Target, a DUF5659 domain-containing protein from Arcobacteraceae: MNNKTTHLINILTQLLDGKKLSSIDIRASNSNQYFCTIKNNGIELIEVIKPNLTNRGYHLERRLNLSDDNLKKAKQYLDKLKGIV

Starting nanobody: QVQLQESGGGLVQAGGSLRLSCTASGRTSGILAMGWFRQAPGKEREFVATVSWSTGYTDYADSVKGRFTISRDNAKNTVYLQMNSLKPEDTAVYYCAAVRRESPDSYEEKLYWGQGTQVTVSS

Co-folded model of the target and the binder:
């Protein structure tokens, strides 16, 4: 089992569904690596600072940039990941 | 290793305007987002506004929508907060914040804060 690929597929699927995600939404160590990997594959993420709802901390909230080019890149990367799995 | 310096705070009458600036210095490559928070006496620090560094997208607390505008100048590593139609309840110390990816090989994201600038809105 390739844990990194499984997490990437899960995250990218949720982003393509229009969801807003942060590192606290992902149950994996070093979850920021998956957002970095997505960006390193040429996919643009909108990243903004949000306060945590239950404490004084912060998180980066992420969603896909919805431009047609970016959506195509994201869908192509998702298809590639699923073909390897 | 990022320093944030705010400026532009002061005393203003209700209905007036102020413009805050925050310049990032030091290791500024890797900044992912910047924003403004504020803390009034006896209250918790609260979110005001944020801007995505690469995309320019903005978001605001409901209490300031329509009155405050955040903008950025990537070339100057500077974020601005234009505050219009100020109310006494906007009185607070305003803090600049930045989140930075610490290195290309690291997945660590670190939050940096400025020292704060006082905004006082008199009735």

The site centers on a target strand running from Leu45 to Pro51, together with strand residues Tyr58, Leu60 and Arg62 and a helix bearing Asn32, Gln33 and Cys36. The binder's CDR1 and CDR2 lie along the first strand, while CDR3 reaches the helix. Numbering is sequential along each chain, not by an antibody scheme. All structures and binding effects here are computed, and none has been measured. Each mutant is compared with the parent sequence, the best design up to that point.

S52D replaces a CDR2 serine that hydrogen bonds to the backbone of target Glu47. Predicted binding is essentially unchanged, and the parent sequence stays. The aspartate keeps the bond and rests against target Ile46 and Glu47, but its negative charge near the glutamate may cancel any gain.

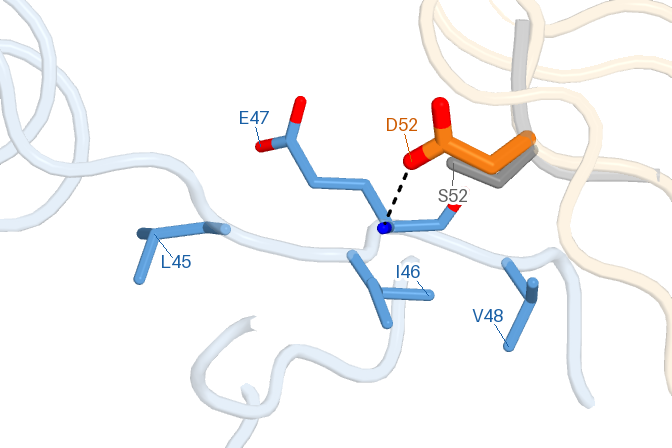
S52D beside target Ile46, Glu47 and Val48, with the old side chain gray, the new one orange and target residues blue. Dashes in these pictures mark polar contacts in a single prediction; the description keeps to bonds found in a majority of the models.

Y107P and L111P both fall in CDR3, where Tyr107 lies against target Asn32, Gln33 and Cys36, and Leu111 against target Tyr58. The pair leaves predicted binding about level and is not kept. Pro107 loses Cys36 and a backbone hydrogen bond to Asn32, while Pro111 still meets Tyr58. New hydrogen bonds, from binder Glu109 to Asn32 and from the binder's Ala98 backbone to Tyr58, may compensate.

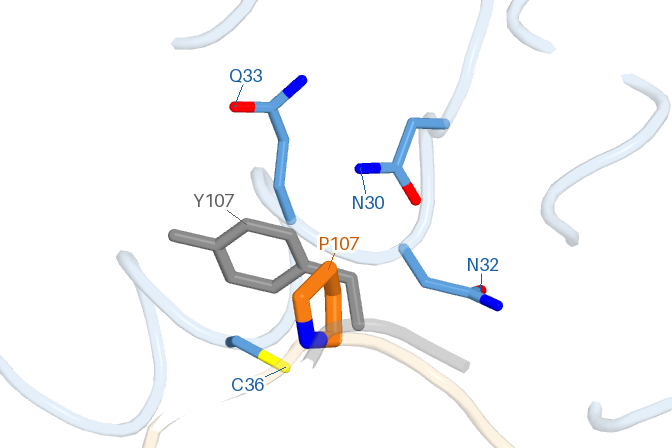
Y107P with target Asn30, Asn32, Gln33 and Cys36.

A33S alters a CDR1 alanine nestled against target Val48 and Ile49. It is predicted to boost binding and enters the parent sequence. Serine retains both contacts and adds a hydrogen bond to the Ile49 backbone. A hydroxyl probably suits this spot because it can satisfy an exposed backbone group while adding little bulk.

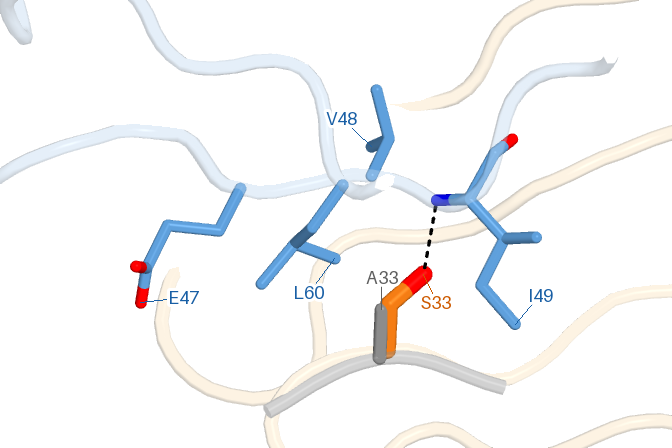
A33S with target Glu47, Val48, Ile49 and Leu60.

The next mutant combines S52T and Y57E in CDR2. Ser52 bonds to the target's Glu47 backbone, and Tyr57 leans on target Ile46 and, in this parent sequence, hydrogen bonds to Arg63. Together they are predicted to diminish binding and are dropped. Thr52 keeps its bond, but Glu57 gives up Arg63 for target Asn65, and binder Ser33 switches its bond from Ile49 to Glu47. This rearrangement may be the cost, though neither replacement can be singled out.

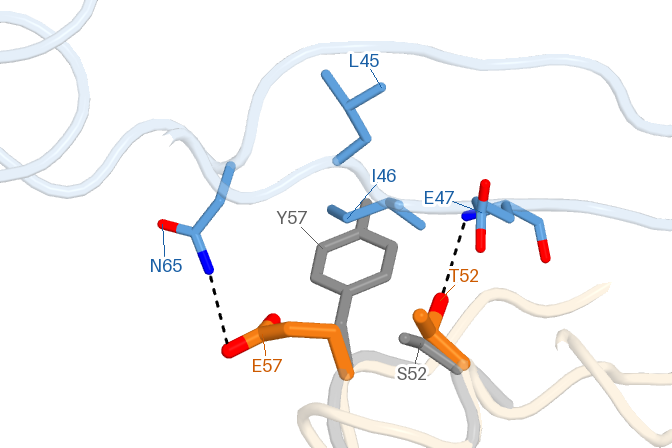
Y57E and S52T with target Leu45, Ile46, Glu47 and Asn65, the old binder laid onto the new pose.

T50I, S54L and Y107R come together. In CDR2, Thr50 touches target Val48 and bonds to the Ile49 backbone, and Ser54 only grazes target Glu44 and Leu45; Tyr107 covers target Asn30 and the helix. Predicted binding diminishes sharply, so the parent sequence stands. No reliable complex emerges. Isoleucine cannot supply the threonine's hydroxyl, which is one possible cause among the three changes.

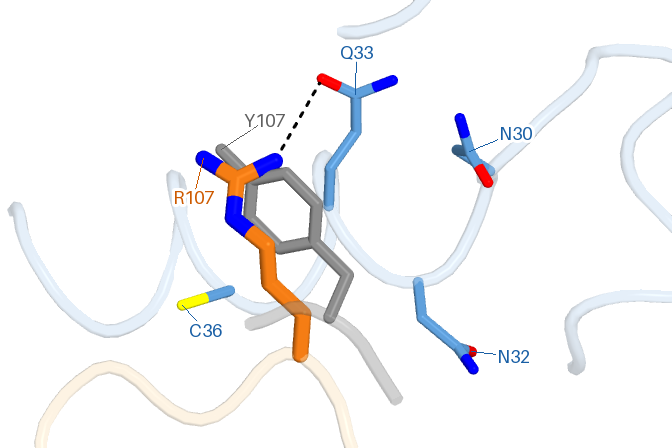
Y107R with target Asn30, Asn32, Gln33 and Cys36.

Y57R and Y107L remove two tyrosines, one against target Ile46 and Arg63, the other against the helix. This mutant is predicted to diminish binding greatly and is set aside. Arg57 keeps Ile46 but loses Arg63, which carries the same charge, and Leu107 no longer reaches Cys36. The earlier proline mutant lost Cys36 without penalty, so suspicion leans toward position 57, without proof.

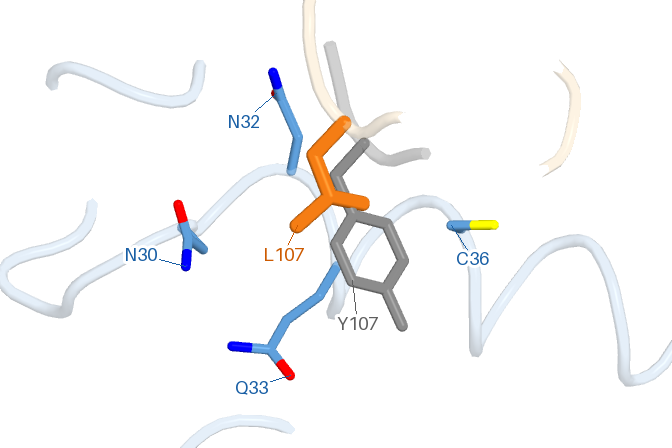
Y107L with target Asn30, Asn32, Gln33 and Cys36.

T50D puts a charge in place of the threonine that meets target Val48 and the Ile49 backbone. The replacement is predicted to diminish binding and is discarded. Asp50 keeps both interactions, yet binder Ser33 again trades Ile49 for Glu47 in its hydrogen bonding, and binder Phe47 leaves target Pro51. A carboxylate is probably hard to bury here without disturbing its neighbors.

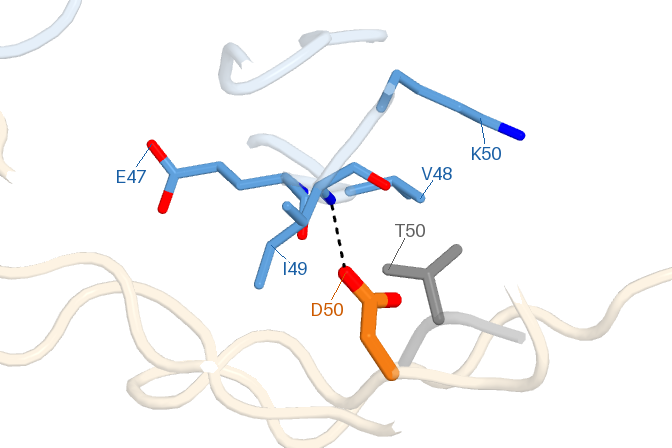
T50D with target Glu47, Val48, Ile49 and Lys50.

G35R changes a CDR1 glycine that just brushes target Ile49. A steep fall in binding is predicted, and the glycine stays. The mutant cannot be placed on the target with confidence, likely because a long, charged side chain has no room beside the hydrophobic Ile49.

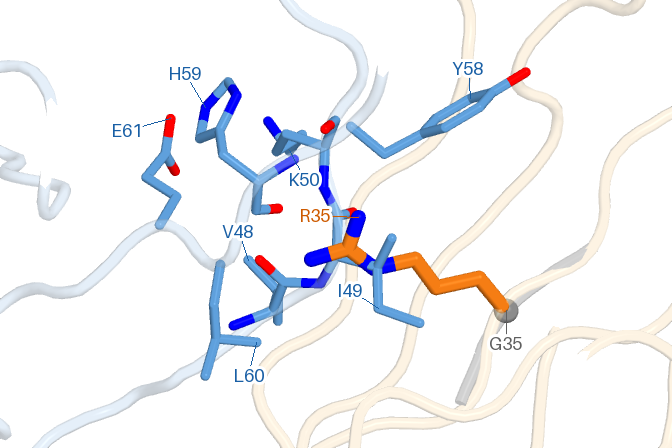
G35R laid onto the earlier design's pose, with target Val48, Ile49, Lys50, Tyr58 and Leu60.

S33Y and T50S alter two residues that each touch target Val48 and bond to the Ile49 backbone. They are predicted to diminish binding severely, and neither is retained. The model finds no dependable arrangement. Crowding by the tyrosine ring seems likelier than harm from the conservative serine, but the two are not separated.

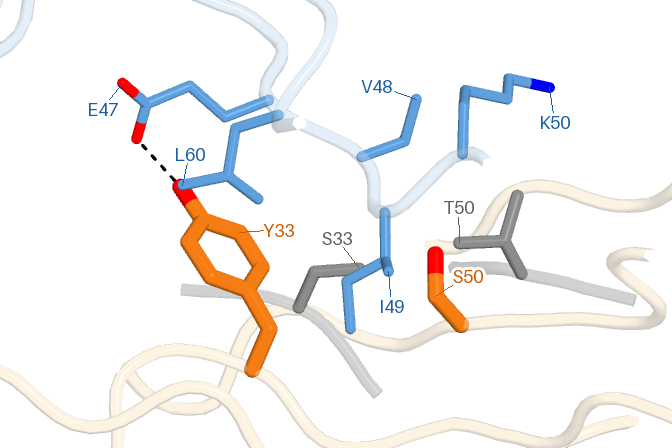
S33Y and T50S with target Glu47, Val48, Ile49, Lys50 and Leu60.

S52D returns with V99I. Ser52 bonds to the target's Glu47 backbone, and Val99 in CDR3 sits against target Ile49 and Leu60. This combination is predicted to boost binding and becomes the parent sequence. Asp52 contacts Ile46 and Glu47, though without the hydrogen bond in this model, and Ile99 keeps the valine's partners. S52D alone was neutral in the starting design, which hints that the larger isoleucine fills the hydrophobic patch better, although V99I is not tested alone.

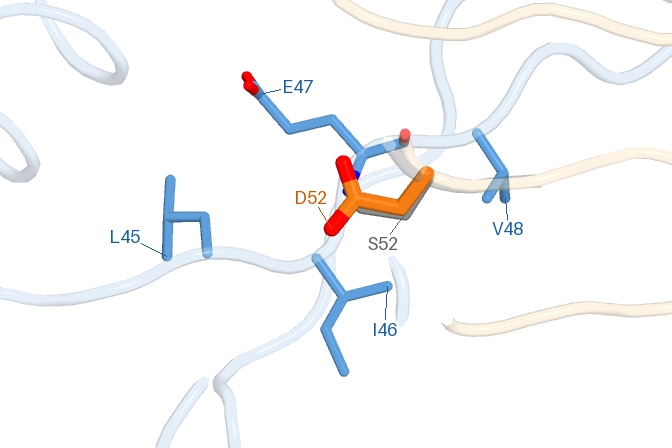
S52D with target Leu45, Ile46, Glu47 and Val48.

T55I, A98M and L111I span CDR2 and CDR3. Thr55 skims target Glu44, Ile46 and Asn65, Ala98 hardly reaches target Ile49, and Leu111 rests on target Tyr58. The three are predicted to boost binding, and all are carried forward. Ile55 now settles against Ile46 and Asn65, while Met98 and Ile111 behave much like their predecessors. Extra nonpolar contact at position 55 is a plausible reason, but the gain belongs to the set.

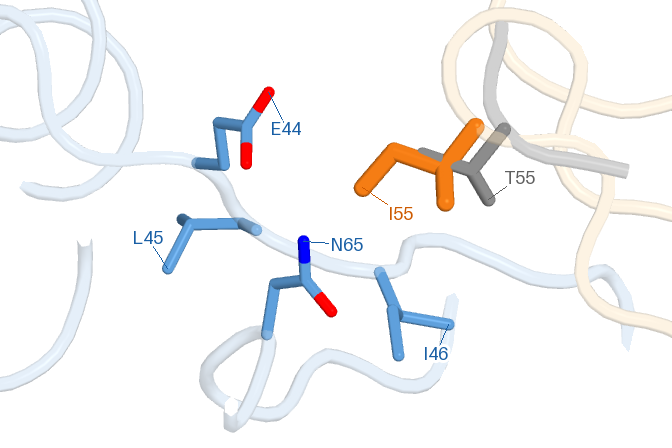
T55I with target Glu44, Leu45, Ile46 and Asn65.

S33N and D59G replace the serine bonded to the target's Ile49 backbone and a CDR2 aspartate that forms a salt bridge with target Lys50. Predicted binding diminishes heavily, leaving the parent sequence in place. There is no trustworthy complex to inspect. Asparagine may be too large for position 33, and glycine cannot make the salt bridge; either could matter.

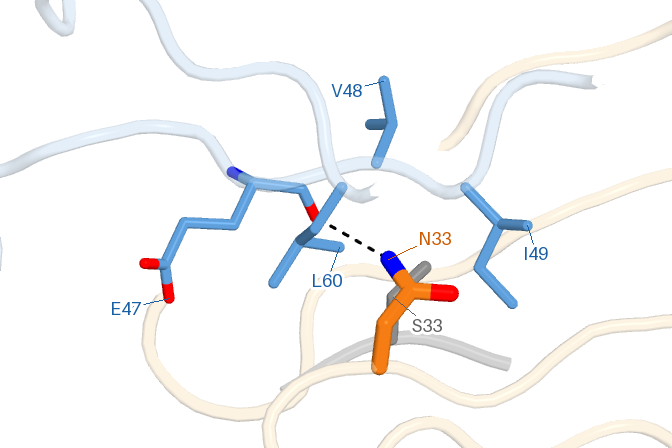
S33N with target Glu47, Val48, Ile49 and Leu60.

I111R exchanges the isoleucine against target Tyr58 for arginine. It makes little difference to predicted binding and is not adopted. Arg111 still lies against the ring, and the binder's Met98 backbone gains a bond to it, while a salt bridge from binder Glu44 to target Arg56 disappears. The position seems to accept varied side chains that can reach Tyr58.

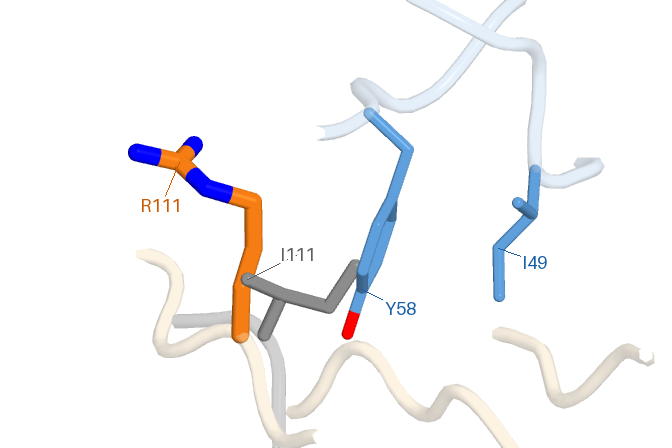
I111R with target Ile49 and Tyr58.

S33W, Y107R and E109D change the serine at target Val48 and Ile49, the tyrosine on the helix, and a CDR3 glutamate that touches target Asn32 and pairs with Arg62. The mutant is predicted to diminish binding drastically and is rejected. Its placement is unresolved. Tryptophan would fit a pattern of crowding at position 33, but Arg107 also appeared in an earlier large loss, and aspartate may fall short of Arg62.

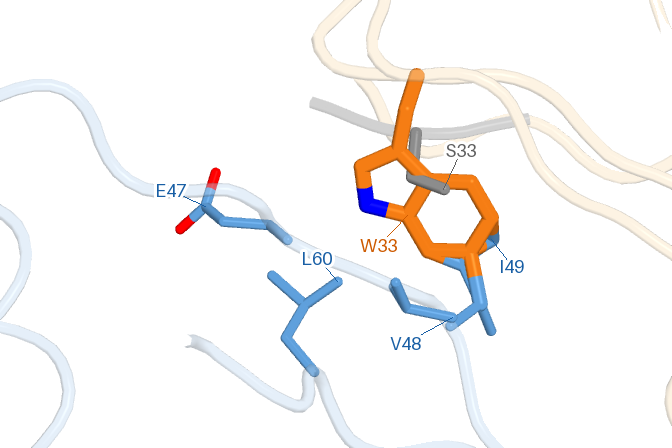
S33W with target Glu47, Val48, Ile49 and Leu60.

D52H, Y107L and E109N are tried together. Asp52 touches target Ile46 and, in the current parent sequence, bonds to the Glu47 backbone; Tyr107 holds the helix, and Glu109 pairs with target Arg62. A large drop in binding is predicted, so none is kept. Without a credible complex the cause is uncertain, though histidine adds bulk at the strand and asparagine removes the charge facing Arg62.

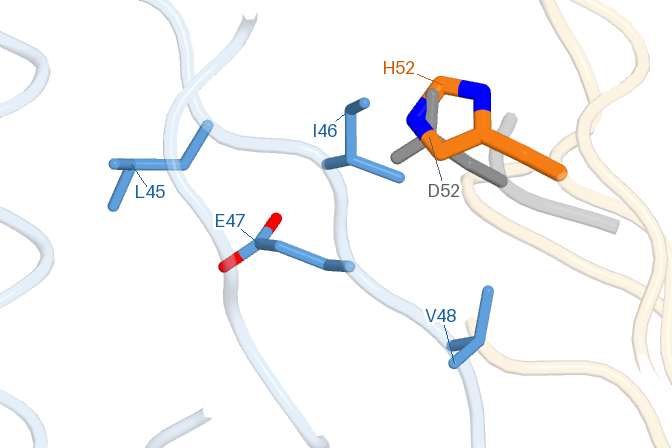
D52H with target Leu45, Ile46, Glu47 and Val48.

G35R is tried on the updated parent sequence, where the glycine still makes only faint contact with target Ile49. It is again predicted to diminish binding sharply and is dropped. The model offers no convincing placement, consistent with a lack of room that the intervening replacements do not relieve.

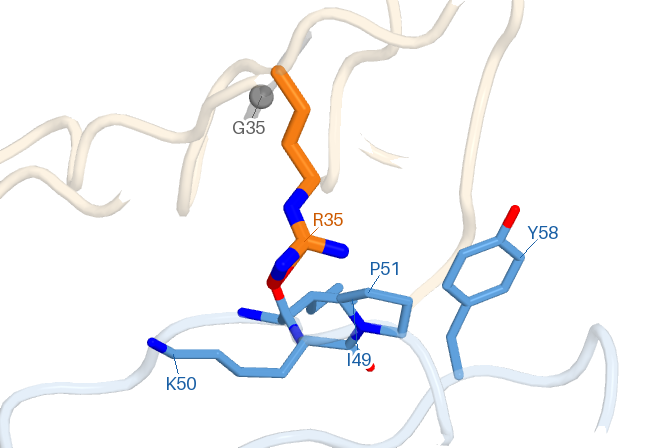
G35R with target Ile49, Lys50, Pro51 and Tyr58.

The best design carries A33S, S52D, T55I, A98M, V99I and L111I. It has a confidently modelled interface and is predicted to bind far better than the starting nanobody.

Final sequence: QVQLQESGGGLVQAGGSLRLSCTASGRTSGILSMGWFRQAPGKEREFVATVDWSIGYTDYADSVKGRFTISRDNAKNTVYLQMNSLKPEDTAVYYCAMIRRESPDSYEEKIYWGQGTQVTVSS

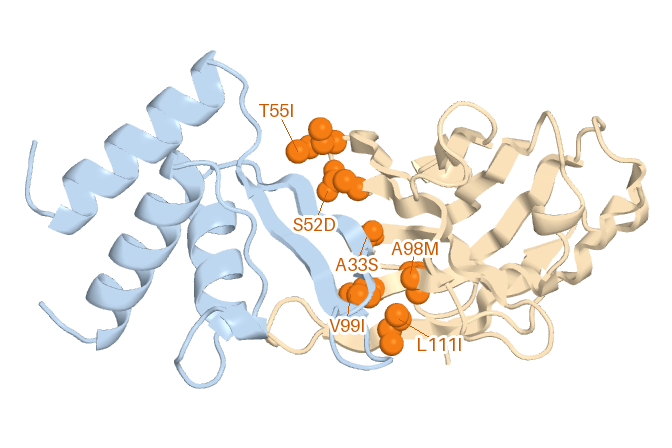
The final complex, with the target pale blue, the binder pale orange and side chains that differ from the start as orange spheres.

The predictions favor a binder that fits closely along the target strand from Ile46 to Pro51. Small hydroxyl side chains, Ser33 and Thr50, bond to the target's Ile49 backbone, with Gly35 leaving space nearby and Ser52 or Asp52 addressing the Glu47 backbone. Nonpolar residues surround this core: binder Ile99 on target Ile49 and Leu60, Ile55 and Tyr57 on target Ile46, and framework Phe37 and Phe47 on target Pro51. Acidic binder residues Asp59 and Glu109 pair with target Lys50 and Arg62, and Tyr107 covers the helix, although their separate contributions are untested. Position 111 is permissive, with every residue tried there reaching target Tyr58.

The clearest things to avoid are arginine at binder position 35 and aspartate at 50. Residues larger than serine at 33, charged residues at 57, and arginine or leucine at 107 also accompany predicted losses, but only in combination with other replacements.